# Trying sequence changes in a minibinder against phosphohistidine phosphatase

The target was phosphohistidine phosphatase from Marinoscillum.

Target sequence: MVKNLYLLRHGQAEYGFQGSDFDRSLTVNGVIQLRSLGQAMKLKSFYPDKVYCSTANRTQQTAEIFTEELDYTLPVHYMEEIYEASVRTLFELITKQDEADSVILIIGHNPGISYLYDYLTSANFGDMTPGELVRIEFEDLAWSEISKGVGFKKTI

Starting binder: SEEEYEELVKRAYRVFNAINMAIDDEDLGLSEEYKEYLKELAALLAEEMKALESAVLEGLMGTAIYDRAFNRLAEKVEEYKEEIERAVS

A model of the two together, with the target as the first chain:
């Protein structure tokens, strides 16, 4: 049985040292990034069993745009815990997924999602860029059996 | 404690992201040499975050290895927070 984890970093966001980081919005370019990504993934019939997303404004905007382009009709699970999450928090979310679900998307933030990606693949791919979507495949493993380095990077 | 770990990670995120926003903000007028210095700080902070996260994922909370990683990251978070606050003020 094959499981796929997708990690999406929110699109390019506005700079703001006087406002709350939590409330920062996507730039126009960030919106375009996610529309283009969503259209490309729609053509591939991408349709995750579960979508988990940080509650920060830029990640909510990312999810809204991306799921609209996908014609995705299942709920997005907005979780405050994903905002500025430790890698352990993200890892535990993955290991607790229902075995009936084979495709999971998490929308989050650097540096945690990038390190999670490197941890699961035993790689050093560096930081994900804004709006970047990556795919990790796990072969013949339960979600609860996932550990360091057992995932394979696959093309999206 | 678990709460201290999670709070330190959040503080590290905020400083890491503040550094990278300053690098990308053309309106700040930072020199290319100073931007390269900030990139170096962000990389060092990320390495200290990785060290702490690795210790936690390996079940080492409560050990000297974890305590050293925690204290190193906490020190860098405060040091780099002060640096970025000066740069953007």
């Amino acid at each position: 049985m094959v499981k796929n984890l997708y990690l999406l970093r929110h699109g390019q966001a506005e700079y703001g040292f006087q406002g709350s980081d939590f409330d920062r919005s996507l730039t126009v370019n960030g919106v375009i990034q996610l529309r283009s990504l969503g259209q490309a993934m729609k053509l591939k019939s991408f349709y995750p069993d579960k979508v988990y997303c940080s509650t920060a404004n830029r990640t909510q905007q990312t999810a809204e745009i991306f799921t609209e382009e996908l014609d995705y009709t299942l709920p997005v699970h907005y979780m405050e815990e994903i905002y500025e999450a430790s890698v352990r928090t993200l890892f535990e979310l993955i290991t607790k997924q229902d075995e009936a679900d084979s495709v999971i998307l998490i929308i989050g933030h650097n540096p945690g999602i990038s390190y999670l990606y490197d941890y699961l693949t035993s790689a050093n791919f560096g930081d994900m860029t804004p709006g970047e979507l990556v795919r990790i495949e796990f072969e013949d493993l339960a979600w609860s059996e996932i550990s360091k380095g057992v995932g394979f990077k696959k093309t999206i | 404690s678990e709460e201290e770990y999670e709070e330190l990670v959040k503080r590290a995120y905020r400083v890491f992201n503040a550094i990278n926003m300053a690098i990308d903000d053309e309106d700040l007028g930072l020199s290319e040499e100073y931007k390269e210095y900030l990139k170096e700080l962000a990389a060092l902070l990320a390495e200290e975050m990785k060290a702490l996260e690795s210790a936690v994922l390996e079940g080492l909370m409560g050990t000297a290895i974890y305590d050293r990683a925690f204290n190193r990251l906490a020190e860098k978070v405060e040091e780099y927070k002060e640096e970025i606050e000066r740069a953007v003020s």

Every structure and outcome here was computed, and none was measured.

## K10N and M21V

Both changes lay in the binder's first helix, where K10 rested against target E84, and M21 against target Y15, F17 and R24. The prediction was that the pair weakened binding, so the starting design remained the baseline.

N10 only grazed E84, and V21 kept just Y15. Valine probably lacked methionine's reach, though either change could have been responsible.

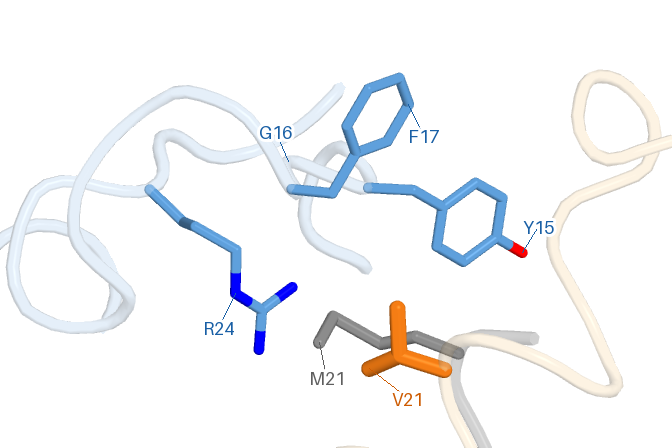
M21V near target Y15, G16, F17 and R24, with the old side chain gray, the new one orange and the target's residues blue. Throughout, dashed lines are the polar contacts of just the one model drawn; some don't hold up in repeat predictions, and the text doesn't count them.

## K10P and V88M

Binder K10 lay against target E84, and V88, in the third helix, against target F17. The predicted binding outlook was negative, and neither change was kept.

Both new residues retained those partners, but binder E6 lost its hydrogen bond to target S86, and binder D25 left target Y15. Proline cannot donate a backbone hydrogen bond and may have disturbed the first helix, although it was not tested alone.

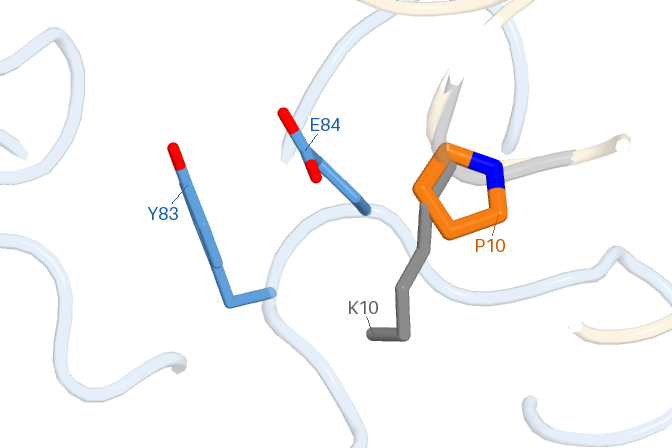
K10P beside target Y83 and E84.

## Y13L

Y13, in the binder's first helix, nestled among target E84, A85, H109, N110 and P111 and hydrogen-bonded to the backbone of A85 and G112. The mutant's predicted affinity was lower than the baseline's, so tyrosine stayed.

Leucine touched only E84 and P111. Smaller and without a hydroxyl, it apparently could neither fill the site nor engage its backbone.

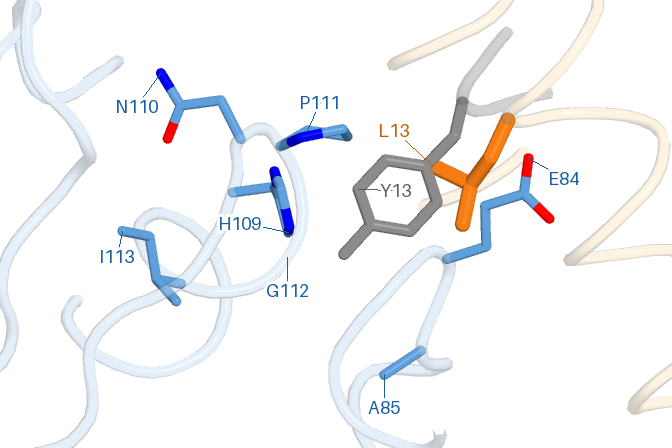
Y13L amid target E84, A85 and H109 through I113.

## V88A

Binder V88 supplied the third helix's contact with target F17. Carrying alanine there, the binder was expected to hold about as well as the baseline, which stayed in place.

A88 had no stable partner, and binder K10 and R14 no longer packed against target E84. Those contacts seemed to contribute little.

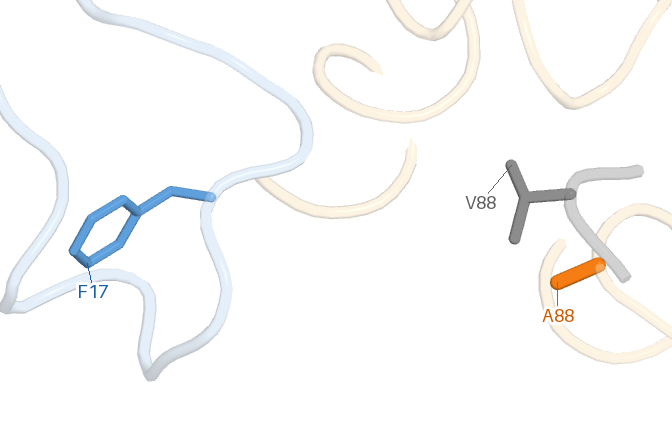
V88A next to target F17.

## R14K and L57Y

Binder R14 formed a salt bridge from the first helix to target E84, while L57, in the second helix, sat against target R88, F91 and Y119. The pair sharply weakened predicted affinity and was dropped.

No reliable bound arrangement emerged. Tyrosine may have crowded leucine's site, or lysine may have paired less well with E84.

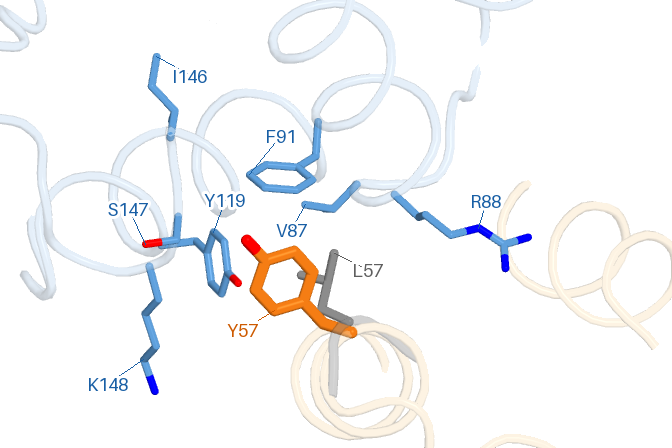
L57Y laid onto the earlier design's pose, near target V87, R88, F91, Y119 and K148.

## D25E

D25, in the loop after the binder's first helix, leaned on target Y15. Computed binding was essentially unaltered, and aspartate was retained.

E25 only brushed Y15, while binder D24 gained a hydrogen bond to it. Lengthening an acidic side chain apparently offered little beside this aromatic ring.

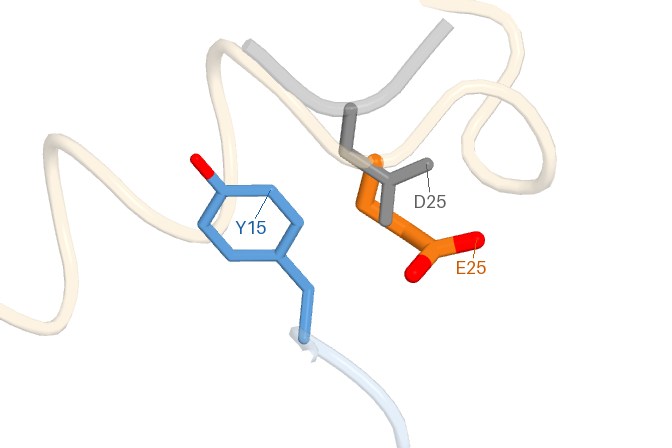
D25E beside target Y15.

## L44A

L44, in the binder's second helix, had no steady contact with the target. The models suggested that this change strengthened binding, and the mutant became the baseline.

Alanine made no steady contact either, so the interface did not explain the gain. Its strong preference for helices might have helped the binder's own fold.

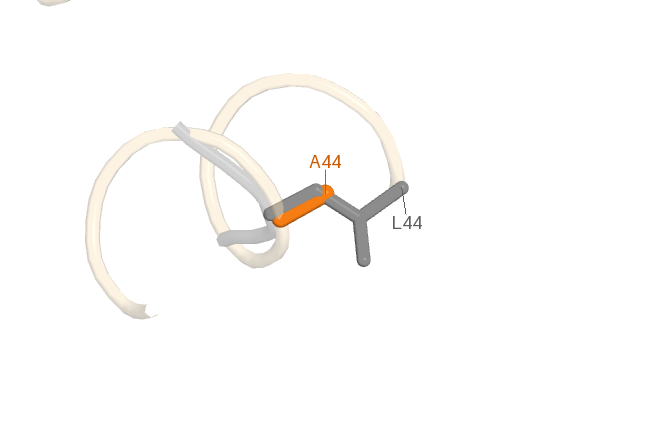
L44A, with no target residue close enough to draw.

## Y13R, N17I and D25I

Binder Y13 occupied the site around target E84, P111 and G112. One helical turn along, N17 grazed target N110, and the loop residue D25 touched target Y15. The computed outlook for binding was strongly negative, and all three changes were discarded.

The mutant could not be placed on the target with confidence. Losing tyrosine was a plausible cause, given Y13L, but the other changes could have contributed.

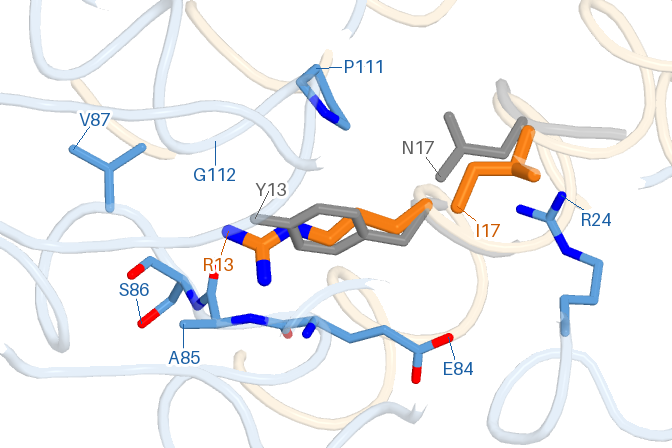
Y13R and N17I laid onto the earlier design's pose, near target R24, E84, S86, P111 and G112.

## E2D

E2, at the start of the binder's first helix, formed a salt bridge with target R88. Predicted affinity was similar to the baseline's, and the change was set aside.

D2 preserved the bridge, suggesting that either length of acidic side chain could serve here.

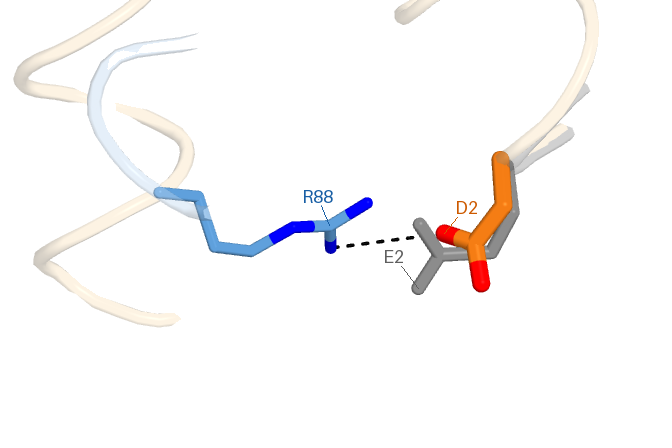
E2D facing target R88.

## K10F and D24I

In this baseline, binder K10 only skimmed target E84. D24, at the end of the first helix, lay against target Y15, with a backbone hydrogen bond between them. With both changes, the binder was predicted to be far weaker, and neither was adopted.

The complex had no dependable model. Replacing two charged residues with hydrophobic ones may have unsettled the helix or its placement.

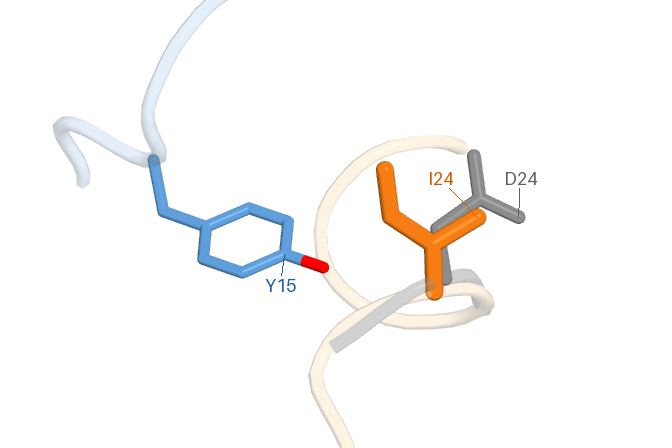
D24I laid onto the earlier design's pose, beside target Y15.

## E6A and D25E

From the first helix, binder E6 hydrogen-bonded to target S86 and paired with target R88. Binder D25 touched target Y15. These changes greatly reduced predicted affinity, leaving the baseline as it was.

A6 made no lasting contact, E25 merely grazed Y15 and F17, and binder D24 lost its backbone hydrogen bond to Y15. Because D25E alone had been neutral on the starting design, removing the E6 carboxylate was the likelier cause.

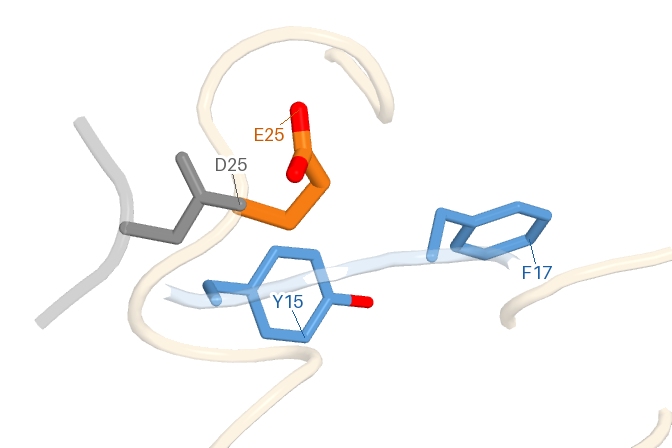
D25E near target Y15 and F17.

## K10N and E53I

Binder K10 lightly touched target E84. E53, in the second helix, lay against target S86, V87 and Y115 and hydrogen-bonded to the V87 backbone. Computed binding was much weaker, so both original residues stayed.

No convincing complex was found. Isoleucine's side chain cannot accept a hydrogen bond, which may have left the V87 backbone without a partner, though K10N could have shared the blame.

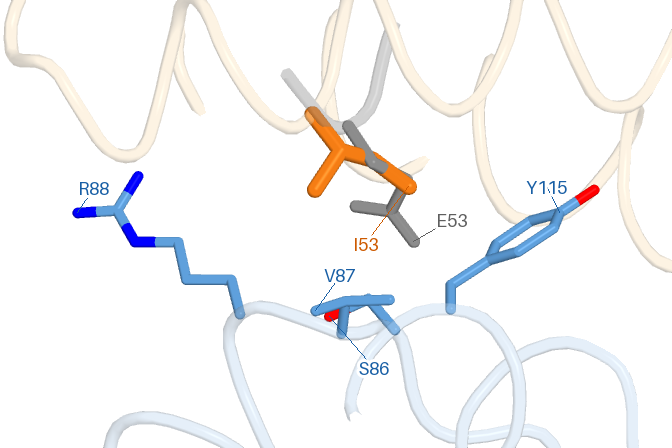
E53I among target S86, V87, R88 and Y115.

## E6F and L57I

Binder E6 engaged target S86 and R88, while binder L57 rested on target R88, F91 and Y119. The prediction pointed to a large loss of binding, and the mutant was dropped.

Its position on the target was uncertain. Phenylalanine, like alanine, removed the charge that complemented R88, and isoleucine's earlier branching may have fitted leucine's site poorly. Their effects could not be separated.

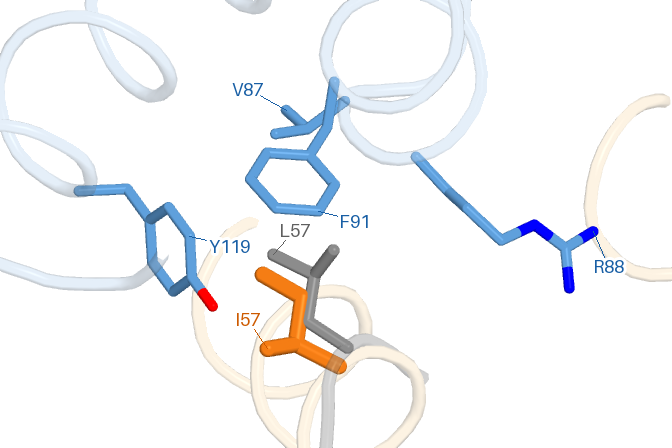
L57I laid onto the earlier design's pose, near target V87, R88, F91 and Y119.

## E26D and L28Q

In the binder's loop, E26 brushed target Y15 and L28 brushed target F17. The modelled outlook for binding was unfavorable, and the baseline stood.

Neither replacement held a steady contact, and binder D24 lost its backbone hydrogen bond to Y15. The shorter acid or the loss of hydrophobic leucine may have shifted the loop.

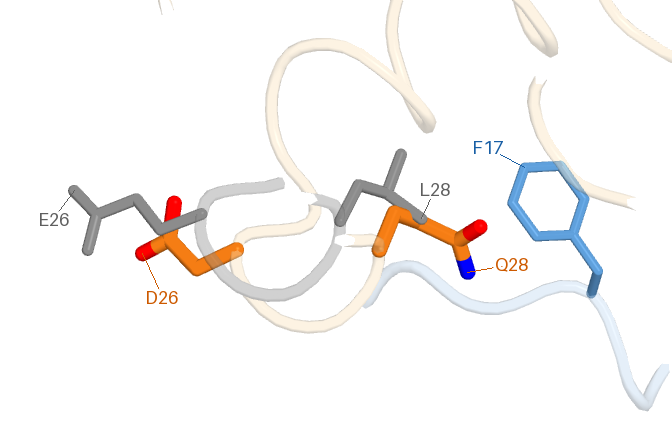
L28Q and E26D near target F17.

## E2D and D25F

Binder E2 paired with target R88, and binder D25 lay against target Y15. Predicted affinity was higher than the baseline's, and both changes were carried forward with L44A.

D2 kept the salt bridge. F25 packed against both Y15 and F17 and made a backbone hydrogen bond with Y15. Binder Y13 also shifted its contacts from target A85 and N110 toward S86 and G112, losing its hydrogen bond to A85. Since E2D alone had been neutral, the gain probably came from giving the target's aromatic loop an aromatic partner.

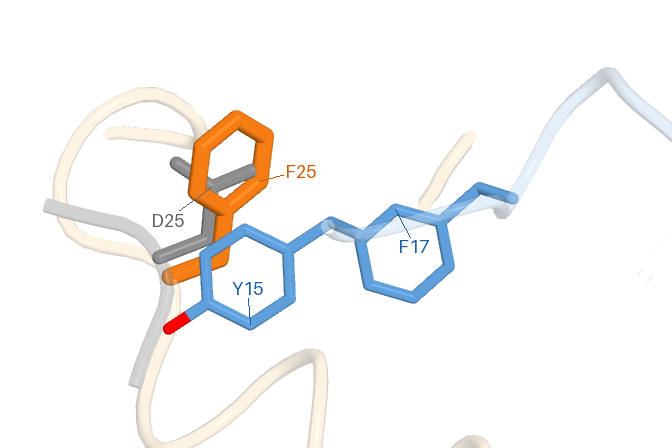
D25F beside target Y15 and F17.

## N17K and V88A

Binder N17 now hydrogen-bonded to the backbone of target N110, and binder V88 touched target F17. Carrying these changes, the mutant was expected to bind far more weakly than the baseline, and it was set aside.

K17 traded that hydrogen bond for salt bridges with target D21 and E84, but came close to the positive charge of target R58. Both A88 and binder M21 lost F17. V88A had been tolerated on an earlier baseline, so lysine was the likelier problem, its new salt bridges perhaps outweighed by repulsion and the lost bond.

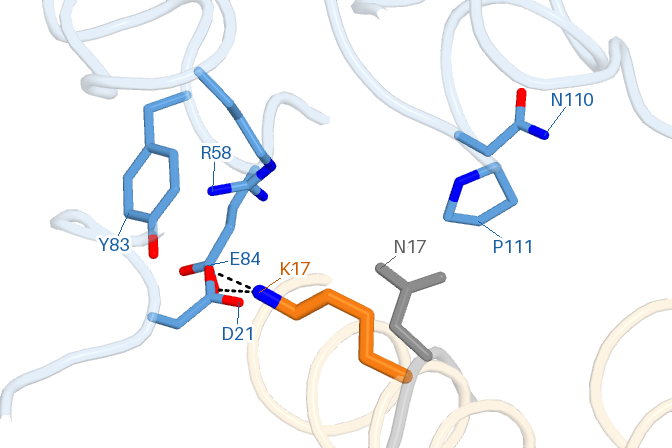
N17K near target D21, R58, E84 and N110.

## V88I

Binder V88 again started out against target F17. The change left predicted affinity about where it was, so valine stayed.

Isoleucine kept the same partner. As with alanine earlier, size seemed to matter little here.

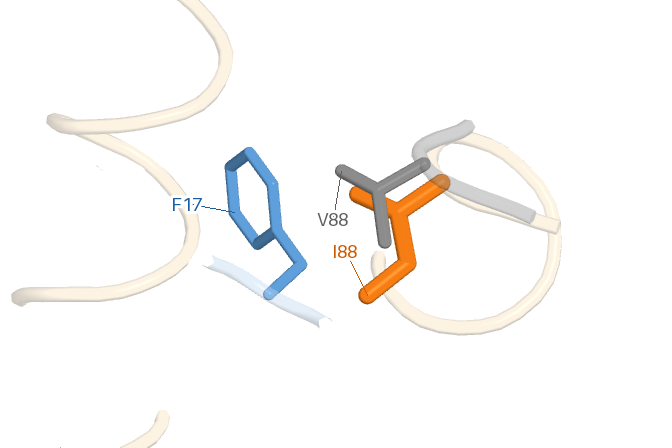
V88I next to target F17.

## A46S, S54Y and V88I

In the binder's second helix, A46 grazed target Y115 and S54 had no stable partner. Binder V88 touched target F17. Computed binding was tighter, and all three changes were kept.

S46 hydrogen-bonded to Y115. Y54 lay against target Y115 and Y119 and hydrogen-bonded to the Y115 backbone, while I88 stayed on F17. Binder K50 also gained a salt bridge with target D118. With V88I neutral alone, the benefit probably came from A46S, S54Y or both engaging this tyrosine-rich helix.

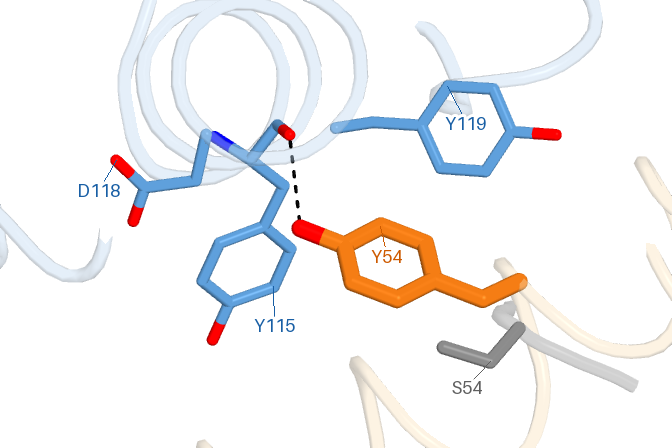
S54Y near target Y115, D118 and Y119.

## The final design

The best design overall combined E2D, D25F, L44A, A46S, S54Y and V88I. It was predicted to bind far better than the starting design, with a confidently modelled interface.

Final binder: SDEEYEELVKRAYRVFNAINMAIDFEDLGLSEEYKEYLKELAAALSEEMKALEYAVLEGLMGTAIYDRAFNRLAEKVEEYKEEIERAIS

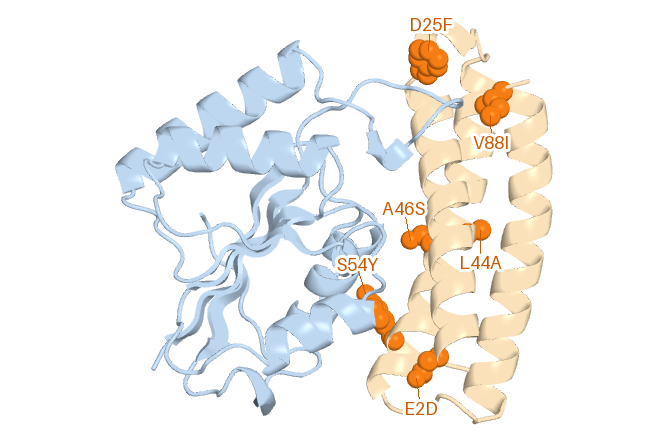
The whole final complex, with the target pale blue, the binder pale orange and the side chains that differ from the start as orange spheres.

## What this target wants from a binder

The predictions favored acidic residues facing target R88: either acid at binder position 2, and glutamate at 6, which also reached target S86. They preferred tyrosine to leucine at binder position 13, beside target P111 and G112. Binder N17 and E53 supplied polar partners for the target's backbone, while binder R14 paired with target E84 and binder L57 covered target F91 and Y119. These four, like E6, were changed only in combinations, so the evidence for each was indirect.

The target's aromatic patches appeared to reward hydrophobic and aromatic partners. The favored design placed M21 and F25 against target Y15 and F17, and Y54 against target Y115 and Y119, with binder S46 offering a hydroxyl to Y115. Alanine was preferred at binder position 44 for reasons the contacts did not reveal, and position 88 tolerated alanine, valine or isoleucine.

The predictions argued against shrinking binder Y13 and, more tentatively, against replacing binder E6 or E53 with hydrophobic residues, putting proline in the first helix, or bringing a positive charge near target R58.